Scientist: The target is a VapC family toxin from a Chloroflexota bacterium: MALVVLDASVIIAFRDPADALHARAVTAFRAHVSDAFVLPASVYAEALIGPMRHGPQEVASLEQFIADFAMQIIPLTPDIARHAASLRARTPSLRLPDAFVLATGDSLGVGSVLTGDAAWLKFSPRAVLI

The starting design is a 73-residue minibinder: MENEKERKELEEAYEKLAKKFDKLFDEYDKLLEEVGPKSPSARRRLNKIFIRMLRKAKRIYIEIAREIEELEK

Modelled complex:
């Protein structure tokens, strides 16, 4: 069972039928449904912002969604943080939150990091544009 | 079912079962392509069912992976 990291853009798009990337996110979930889904802690935080603005029922809905897809939330360890800092230092255009996601993927040896942001294709060979 | 030959046969059967789910999703995608242009409402209704199918299939894929891991011990 391969590991797949999900970026926040993919989670947000999947959960919102009105999102411009919704159909692509559904296709990506289908293509990787047999893989083990991984959420870096930074992605979990990013996905919580909208629900927290809307209230506890929306937070509970996100938590149920994460549970339904058996997503593993991966903590930001010192080793992952050091790797993210190294990626950021080499690549001035890579934002630190994105570096955390890519570093989590590198630490776990994942097959793919799914993102809605085409810029990630230049930052990582693991990156897959949905 | 403890000998090596029987273990490999069961492992192959589990992998074939997982591939049948992959094929089911491919057929569903073809259905969405056929219906979507004709009826946006039908596409939305089918998409809701498809997402429900994905949730259920995820649990089945996890179970298959666990069974394969048990056979490989």

How does it sit?

Colleague: These structures and binding effects, however plausible, are computed rather than measured. The binder's second helix makes most of the contact. Its Phe50, Ile51 and Leu54 cover a hydrophobic patch formed by the target's Phe14, Val26, Val33 and Phe69. Its Arg55 and Arg59 form salt bridges with target Asp68, and its Lys58 hydrogen-bonds to the backbone of target Val33 and Asp35. From the first helix, Phe25 and Asp29 meet target Arg30. Each variant is compared with the parent, the best design so far.

Scientist: Do alanine in place of Gly36 and phenylalanine in place of Asn47 improve the binder's complementarity with the target?

Colleague: No, predicted binding worsens. In the parent, Gly36 lies in a loop without steady target contact, and Asn47 hydrogen-bonds to target His22. Phenylalanine cannot make that bond, but the variant has no reliable pose, so the cause is uncertain.

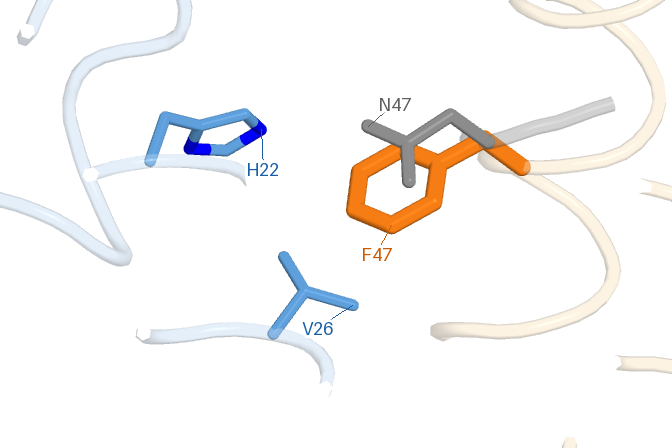
Phenylalanine in place of Asn47 near target His22 and Val26, with the old side chain gray, the new one orange and target residues blue. Here and below, any dashes link polar atoms that lie close in one sampled model; the text goes by what most predictions agree on, which may be fewer bonds.

Scientist: I only have budget for predicted gains. Does methionine in place of Phe21, with phenylalanine in place of Asn47, qualify?

Colleague: It doesn't; predicted binding is about flat. Met21 gains contact with target Val33, and Phe47 rests against target Phe14, Arg15, Pro17 and His22. But the pose shifts, and binder Phe50 leaves target Val26 and Arg30, so gains and losses may cancel.

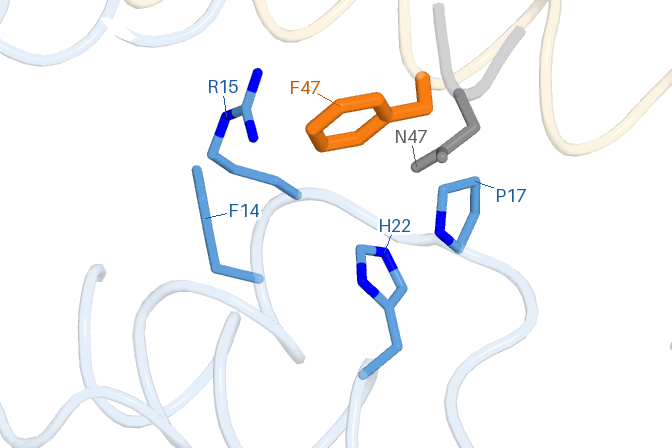
Phenylalanine in place of Asn47 by target Phe14, Arg15, Pro17 and His22, with the old binder laid onto the new pose.

Scientist: Is complex formation favoured or disfavoured by glycine in place of Asp29 and valine in place of Leu54?

Colleague: Strongly disfavoured in the prediction, with no trustworthy pose. Glycine removes the salt bridge to target Arg30, while valine shortens a side chain lying on the hydrophobic patch. Both also tend to weaken helices, so either could be responsible.

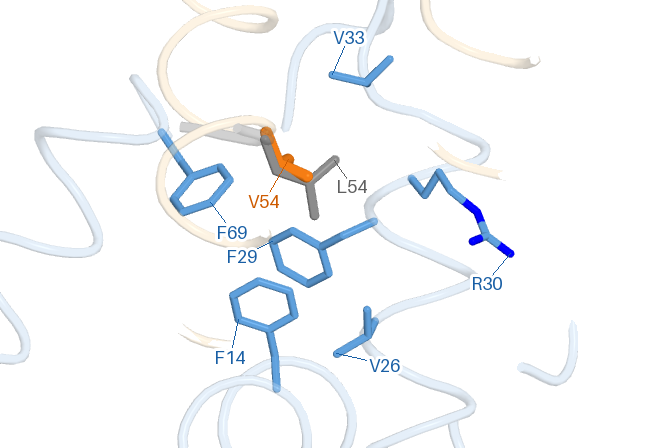
Valine in place of Leu54, with target Phe14, Arg30, Val33 and Phe69.

Scientist: What's the effect of methionine in place of Phe21 and serine in place of Asp26?

Colleague: Neutral, as predicted binding hardly moves. Neither first-helix position touches the target steadily, before or after. The starting design remains the parent.

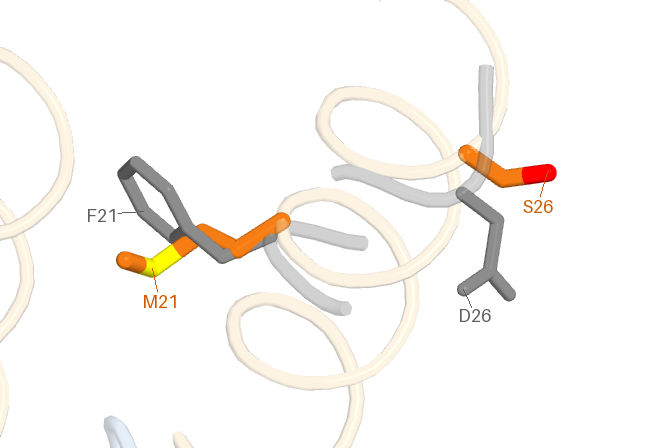
Serine in place of Asp26 and methionine in place of Phe21, with no target residue close enough to draw.

Scientist: Do glutamate in place of Ala18, valine in place of Arg55 and histidine in place of Lys58 improve complementarity?

Colleague: Yes, predicted binding improves. Glu18 makes a new hydrogen bond to target Ser34. Val55 gives up the salt bridge to target Asp68 but still lies against it and Phe69. His58 keeps lysine's backbone hydrogen bonds and adds one to the backbone of target Phe69. Binder Tyr14 and Asp22 also gain hydrogen bonds, to target Ser34 and Arg30. The added polar anchoring may explain it, though no mutation is isolated. All three are carried forward.

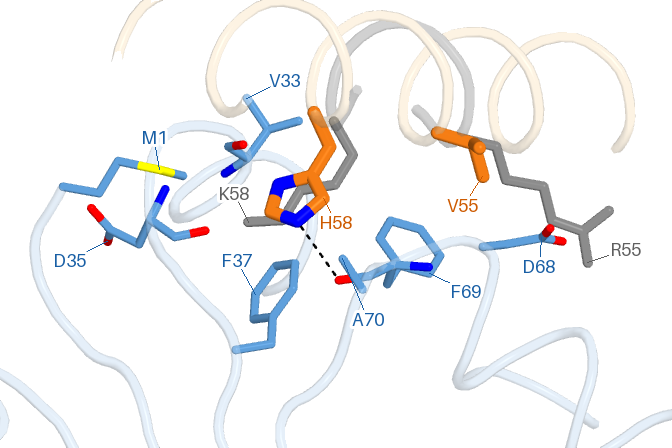
Histidine in place of Lys58 and valine in place of Arg55, with target Val33, Asp35, Phe37, Asp68 and Phe69.

Scientist: Does leucine in place of Phe50, with arginine in place of Ala57, earn a share of my budget?

Colleague: It doesn't; predicted binding falls sharply. Leu50 keeps target Val26 but loses Arg30, and Arg57 presses on target Val33, which alanine only grazed. The pose shifts, breaking the hydrogen bonds from binder Tyr14, Glu18 and Asp22. The smaller residue at 50 or the bulkier one at 57 could be unseating the first helix.

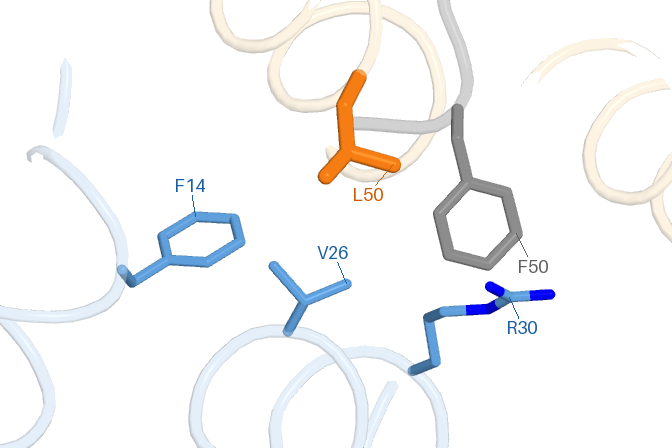
Leucine in place of Phe50, with target Phe14, Val26 and Arg30.

Scientist: Is the complex favoured or disfavoured by asparagine in place of Tyr14 and valine in place of Ala65?

Colleague: Disfavoured, by prediction. Tyr14 hydrogen-bonds to the backbone of target Ser34, which the shorter asparagine apparently cannot reach. Val65 touches target Met1 just as alanine does, so the lost bond seems the likelier cause.

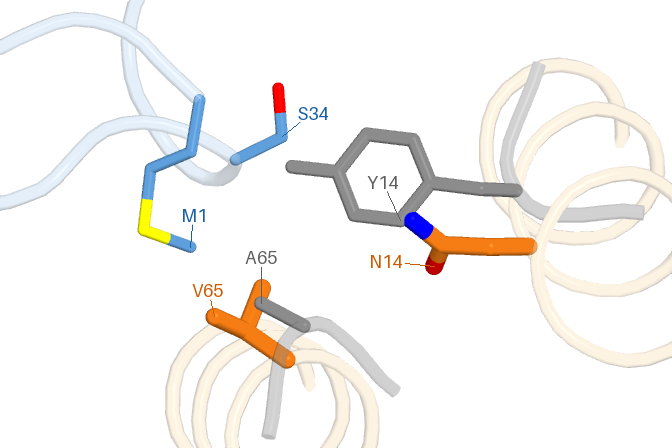
Valine in place of Ala65 and asparagine in place of Tyr14, with target Met1 and Ser34.

Scientist: What's the effect of glutamine in place of Phe25, aspartate in place of Phe50 and isoleucine in place of Leu54?

Colleague: Negative, and the predicted loss is large. Gln25 still touches target Arg30, and Ile54 adds target Phe29. Asp50 trades packing on target Val26 and Arg30 for a salt bridge with that arginine, while binder Asp22 and Asp26 lose their bonds to it. Replacing two aromatic rings with polar groups probably costs more than a relocated salt bridge returns.

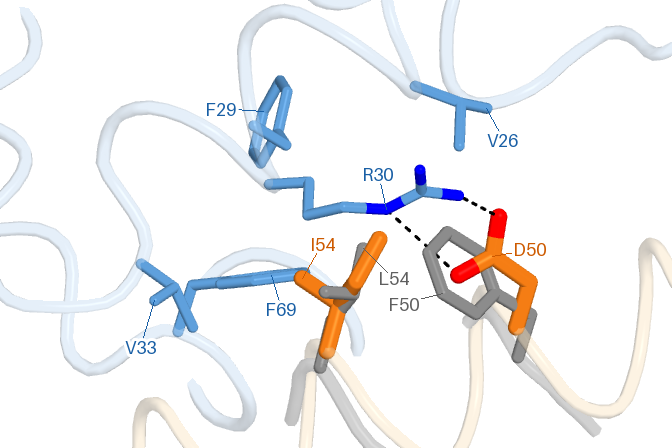
Isoleucine in place of Leu54 and aspartate in place of Phe50, with target Val26, Phe29, Arg30 and Phe69.

Scientist: Do phenylalanine in place of Glu18 and valine in place of Asp22 improve the fit?

Colleague: No, predicted binding is far worse, and no convincing pose emerges. In the parent these positions hydrogen-bond to target Ser34 and Arg30. Hydrophobic side chains may be poor partners for that polar edge.

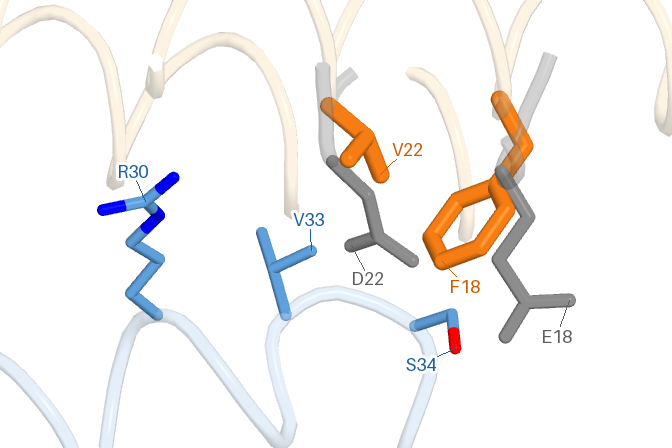
Phenylalanine in place of Glu18 and valine in place of Asp22, with target Arg30, Val33 and Ser34.

Scientist: Would glycine in place of Ser41, phenylalanine in place of Asn47 and leucine in place of Ile51 qualify for funding?

Colleague: They wouldn't; predicted binding drops steeply. Position 41 stays off the target, though glycine may loosen the helix. Phe47 swaps the hydrogen bond to target His22 for broader packing, and Leu51 reaches target Phe69 as well as Phe14. Yet the pose shifts, and binder Tyr14 and Glu18 lose their bonds to target Ser34, which may outweigh the local gains.

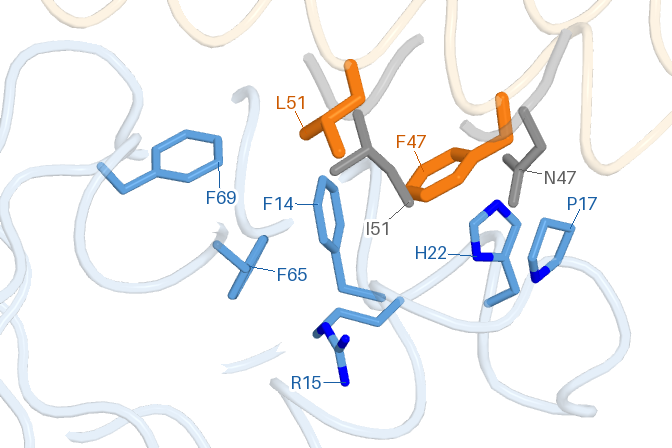
Phenylalanine in place of Asn47 and leucine in place of Ile51 by target Phe14, Pro17, His22 and Phe69, with the old binder laid onto the new pose.

Scientist: Is complex formation favoured or disfavoured by glutamine in place of Asp22 and tyrosine in place of Ala65?

Colleague: It is predicted to be disfavoured. Gln22 still hydrogen-bonds with target Arg30, now to its backbone, but lacks a charge to complement it. Tyr65 stays on target Met1, while binder Ile62 loses that contact, perhaps crowded out by the ring.

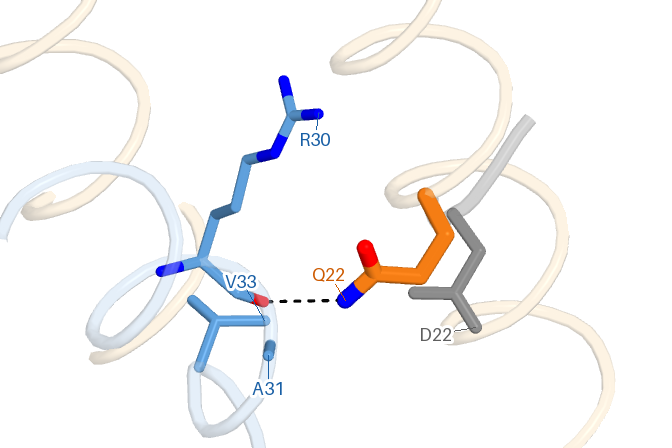
Glutamine in place of Asp22, with target Arg30, Ala31 and Val33.

Scientist: What do isoleucine in place of Asp26 and leucine in place of Ile51 do?

Colleague: Negative, strongly so in the prediction, with no dependable pose. In this parent Asp26 forms a salt bridge with target Arg30, which isoleucine cannot do. That may be why the position looks less tolerant than before, but leucine could also disturb Ile51's fit against target Phe14.

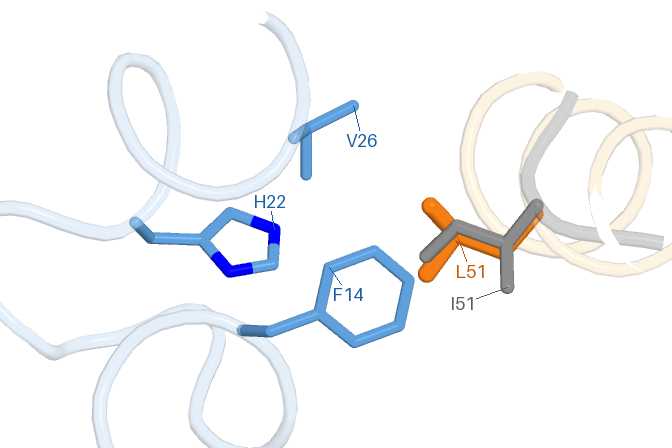
Leucine in place of Ile51, with target Phe14, His22 and Val26.

Scientist: Do tyrosine in place of Phe25 and phenylalanine in place of His58 improve complementarity?

Colleague: No, modelled binding worsens, and the binder adopts a different pose. Tyr25 leaves target Arg30 to hydrogen-bond with His22, and Phe58 settles into the hydrophobic patch. Its ring cannot make histidine's hydrogen bonds to the target backbone, which probably help hold the parent in register.

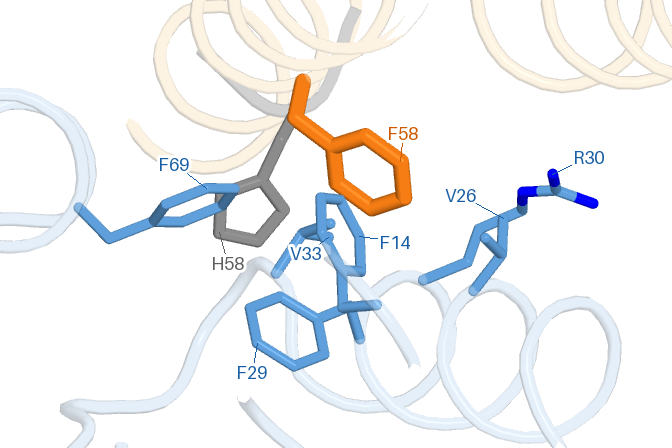
Phenylalanine in place of His58 by target Phe14, Val26, Val33 and Phe69, with the old binder laid onto the new pose.

Scientist: Does methionine in place of Phe21, with phenylalanine in place of Tyr61, make my budget?

Colleague: It does; predicted binding goes up. Met21 has no steady target contact, and Phe61 lies on target Val33 and Ser34 as tyrosine did. The pose shifts: binder Phe25 gains target Val26 and Phe29, and binder Tyr14 moves its bond from Ser34's backbone to its side chain, while binder Glu18 and Asn47 lose their hydrogen bonds. Better seating of the first helix may help, but the contacts don't single out either mutation. This becomes the parent.

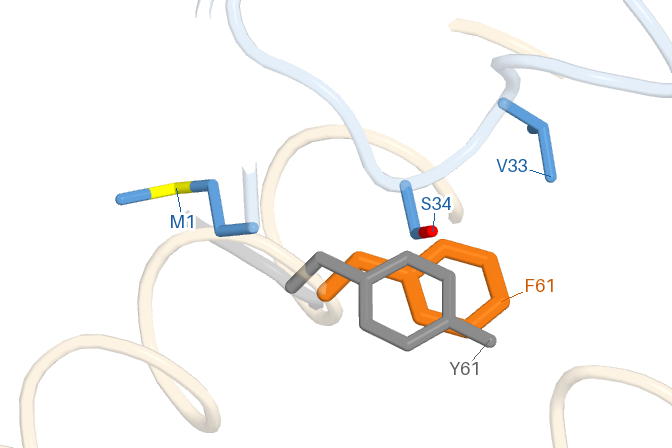
Phenylalanine in place of Tyr61, with target Met1, Val33 and Ser34.

Scientist: Is the complex favoured or disfavoured by alanine in place of Leu54 and lysine in place of Arg59?

Colleague: Favoured, according to the prediction. Ala54 only brushes target Phe14 and Phe69, where leucine packed, and Lys59 gives up arginine's salt bridge and hydrogen bond with target Asp68. Elsewhere, binder Met21 gains target Val33, Phe50 gains target Val26, and Arg43 bonds to the backbone of target Pro17. Alanine suits helices and may leave room for its neighbours to settle, though that is an inference. Both mutations are kept.

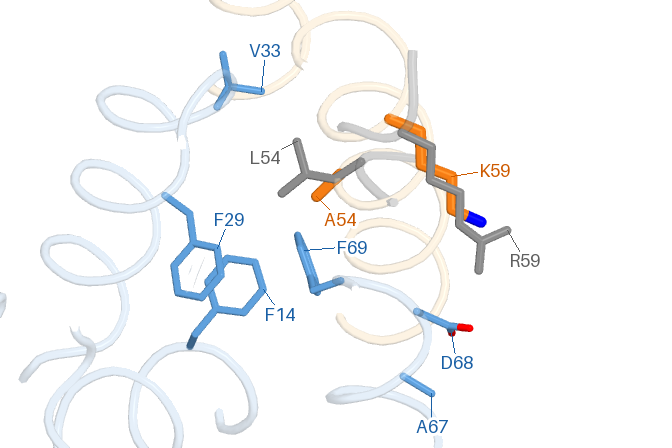
Alanine in place of Leu54 and lysine in place of Arg59, with target Phe14, Val33, Asp68 and Phe69.

Scientist: What's the effect of tyrosine in place of Pro40, leucine in place of Ile51 and valine in place of Ile64?

Colleague: Negative for predicted binding. Tyr40 makes new contacts, hydrogen-bonding to target Asp16 and touching Pro17 and Ala18, while position 64 stays off the target. Leu51 keeps target Phe14 but loses Arg15 and Phe65. Isoleucine's branching may suit that spot better, although leucine never appears alone.

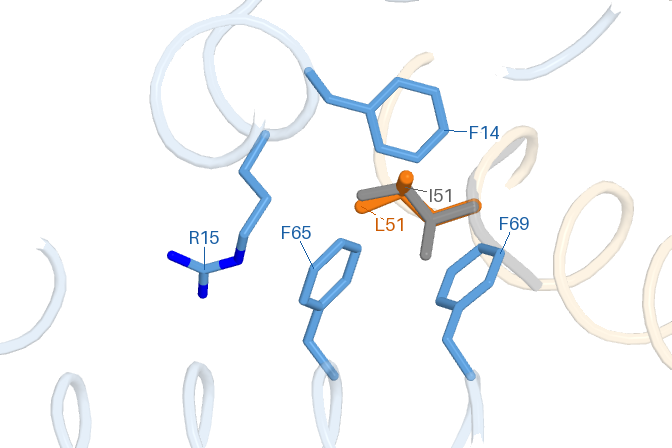
Leucine in place of Ile51, with target Phe14, Arg15, Phe65 and Phe69.

Scientist: Do leucine in place of the binder's Met1 and phenylalanine in place of Asn47 improve the fit?

Colleague: No, predicted binding worsens greatly. Position 1 has no steady target contact either way, so suspicion falls on Phe47. It packs widely around target Pro17 but forfeits asparagine's hydrogen bond to the backbone of target Phe14. Binder Arg43 and Ile51 also lose packing on target Pro17 and Arg15, suggesting crowding.

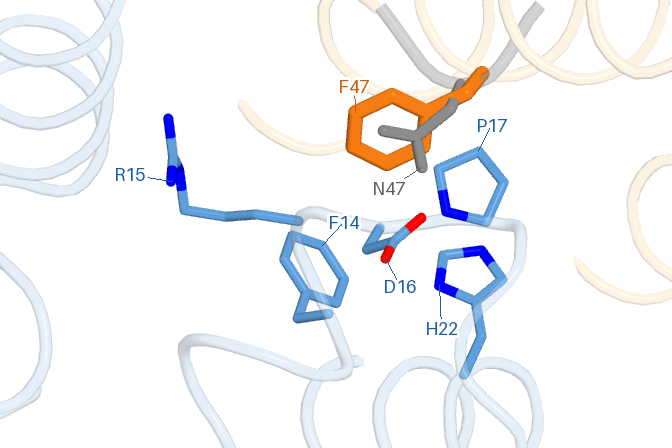
Phenylalanine in place of Asn47, with target Phe14, Arg15, Pro17 and His22.

Scientist: Do glutamate in place of Met21, valine in place of Phe61 and leucine in place of Ile62 qualify for my budget?

Colleague: They don't; expected binding goes far down. Glu21 loses packing on target Arg30 and puts a charge against Val33. Val61 no longer reaches that target valine, and Leu62 keeps target Met1 but loses Ser34 and Asp35. Thinner hydrophobic cover over this loop is a plausible cause.

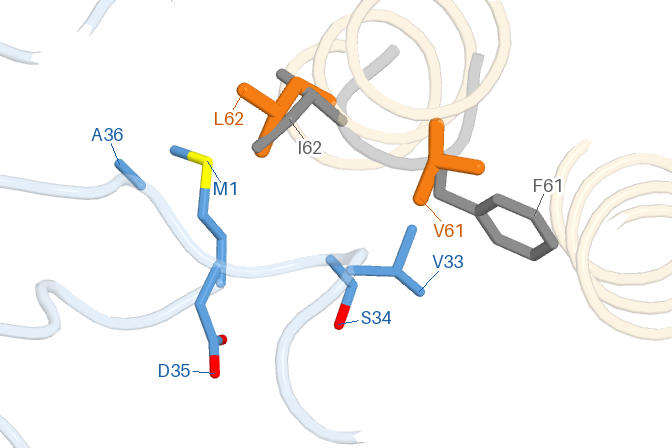
Leucine in place of Ile62 and valine in place of Phe61, with target Met1, Val33, Ser34 and Asp35.

Scientist: Which design is best overall?

Colleague: The current parent, carrying Glu18, Met21, Ala54, Val55, His58, Lys59 and Phe61. It is predicted to bind far better than the start, with a confidently modelled interface.

Its sequence is: MENEKERKELEEAYEKLEKKMDKLFDEYDKLLEEVGPKSPSARRRLNKIFIRMAVKAHKIFIEIAREIEELEK

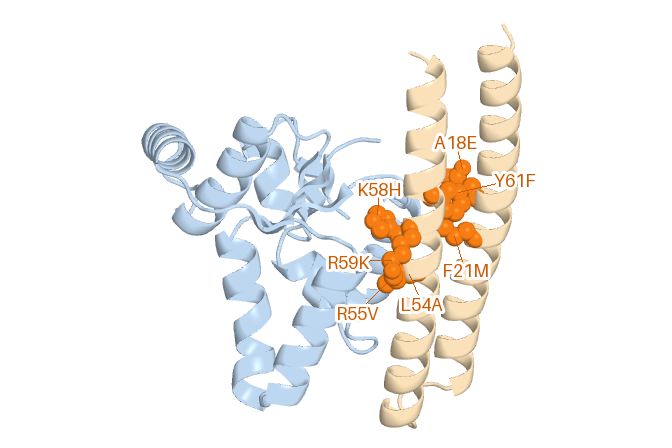
The whole final complex, with the target pale blue, the binder pale orange and side chains that differ from the start as orange spheres.

Scientist: So what does this target want from a binder?

Colleague: The predictions favour a hydrophobic centre with polar anchors around it. Binder Phe25, Phe50, Ile51 and Val55 cover the target's Phe14, Val26, Phe65 and Phe69, with room for a small residue at 54. Met21, Phe61 and Ile62 cover the target loop around Val33. For anchors, the predictions favour Tyr14 at target Ser34, acidic residues at 22 and 26 facing target Arg30, and Arg43, Asn47 and His58 hydrogen-bonding to the target backbone. Salt bridges to target Asp68 appear dispensable.

Since the mutations come in groups, the cautions are inferences too. The predictions discourage phenylalanine at 47 or 58, leucine at 51, smaller or polar residues at 50, and shrinking the ring at 61. Extra packing tends not to pay here when it displaces an anchoring hydrogen bond.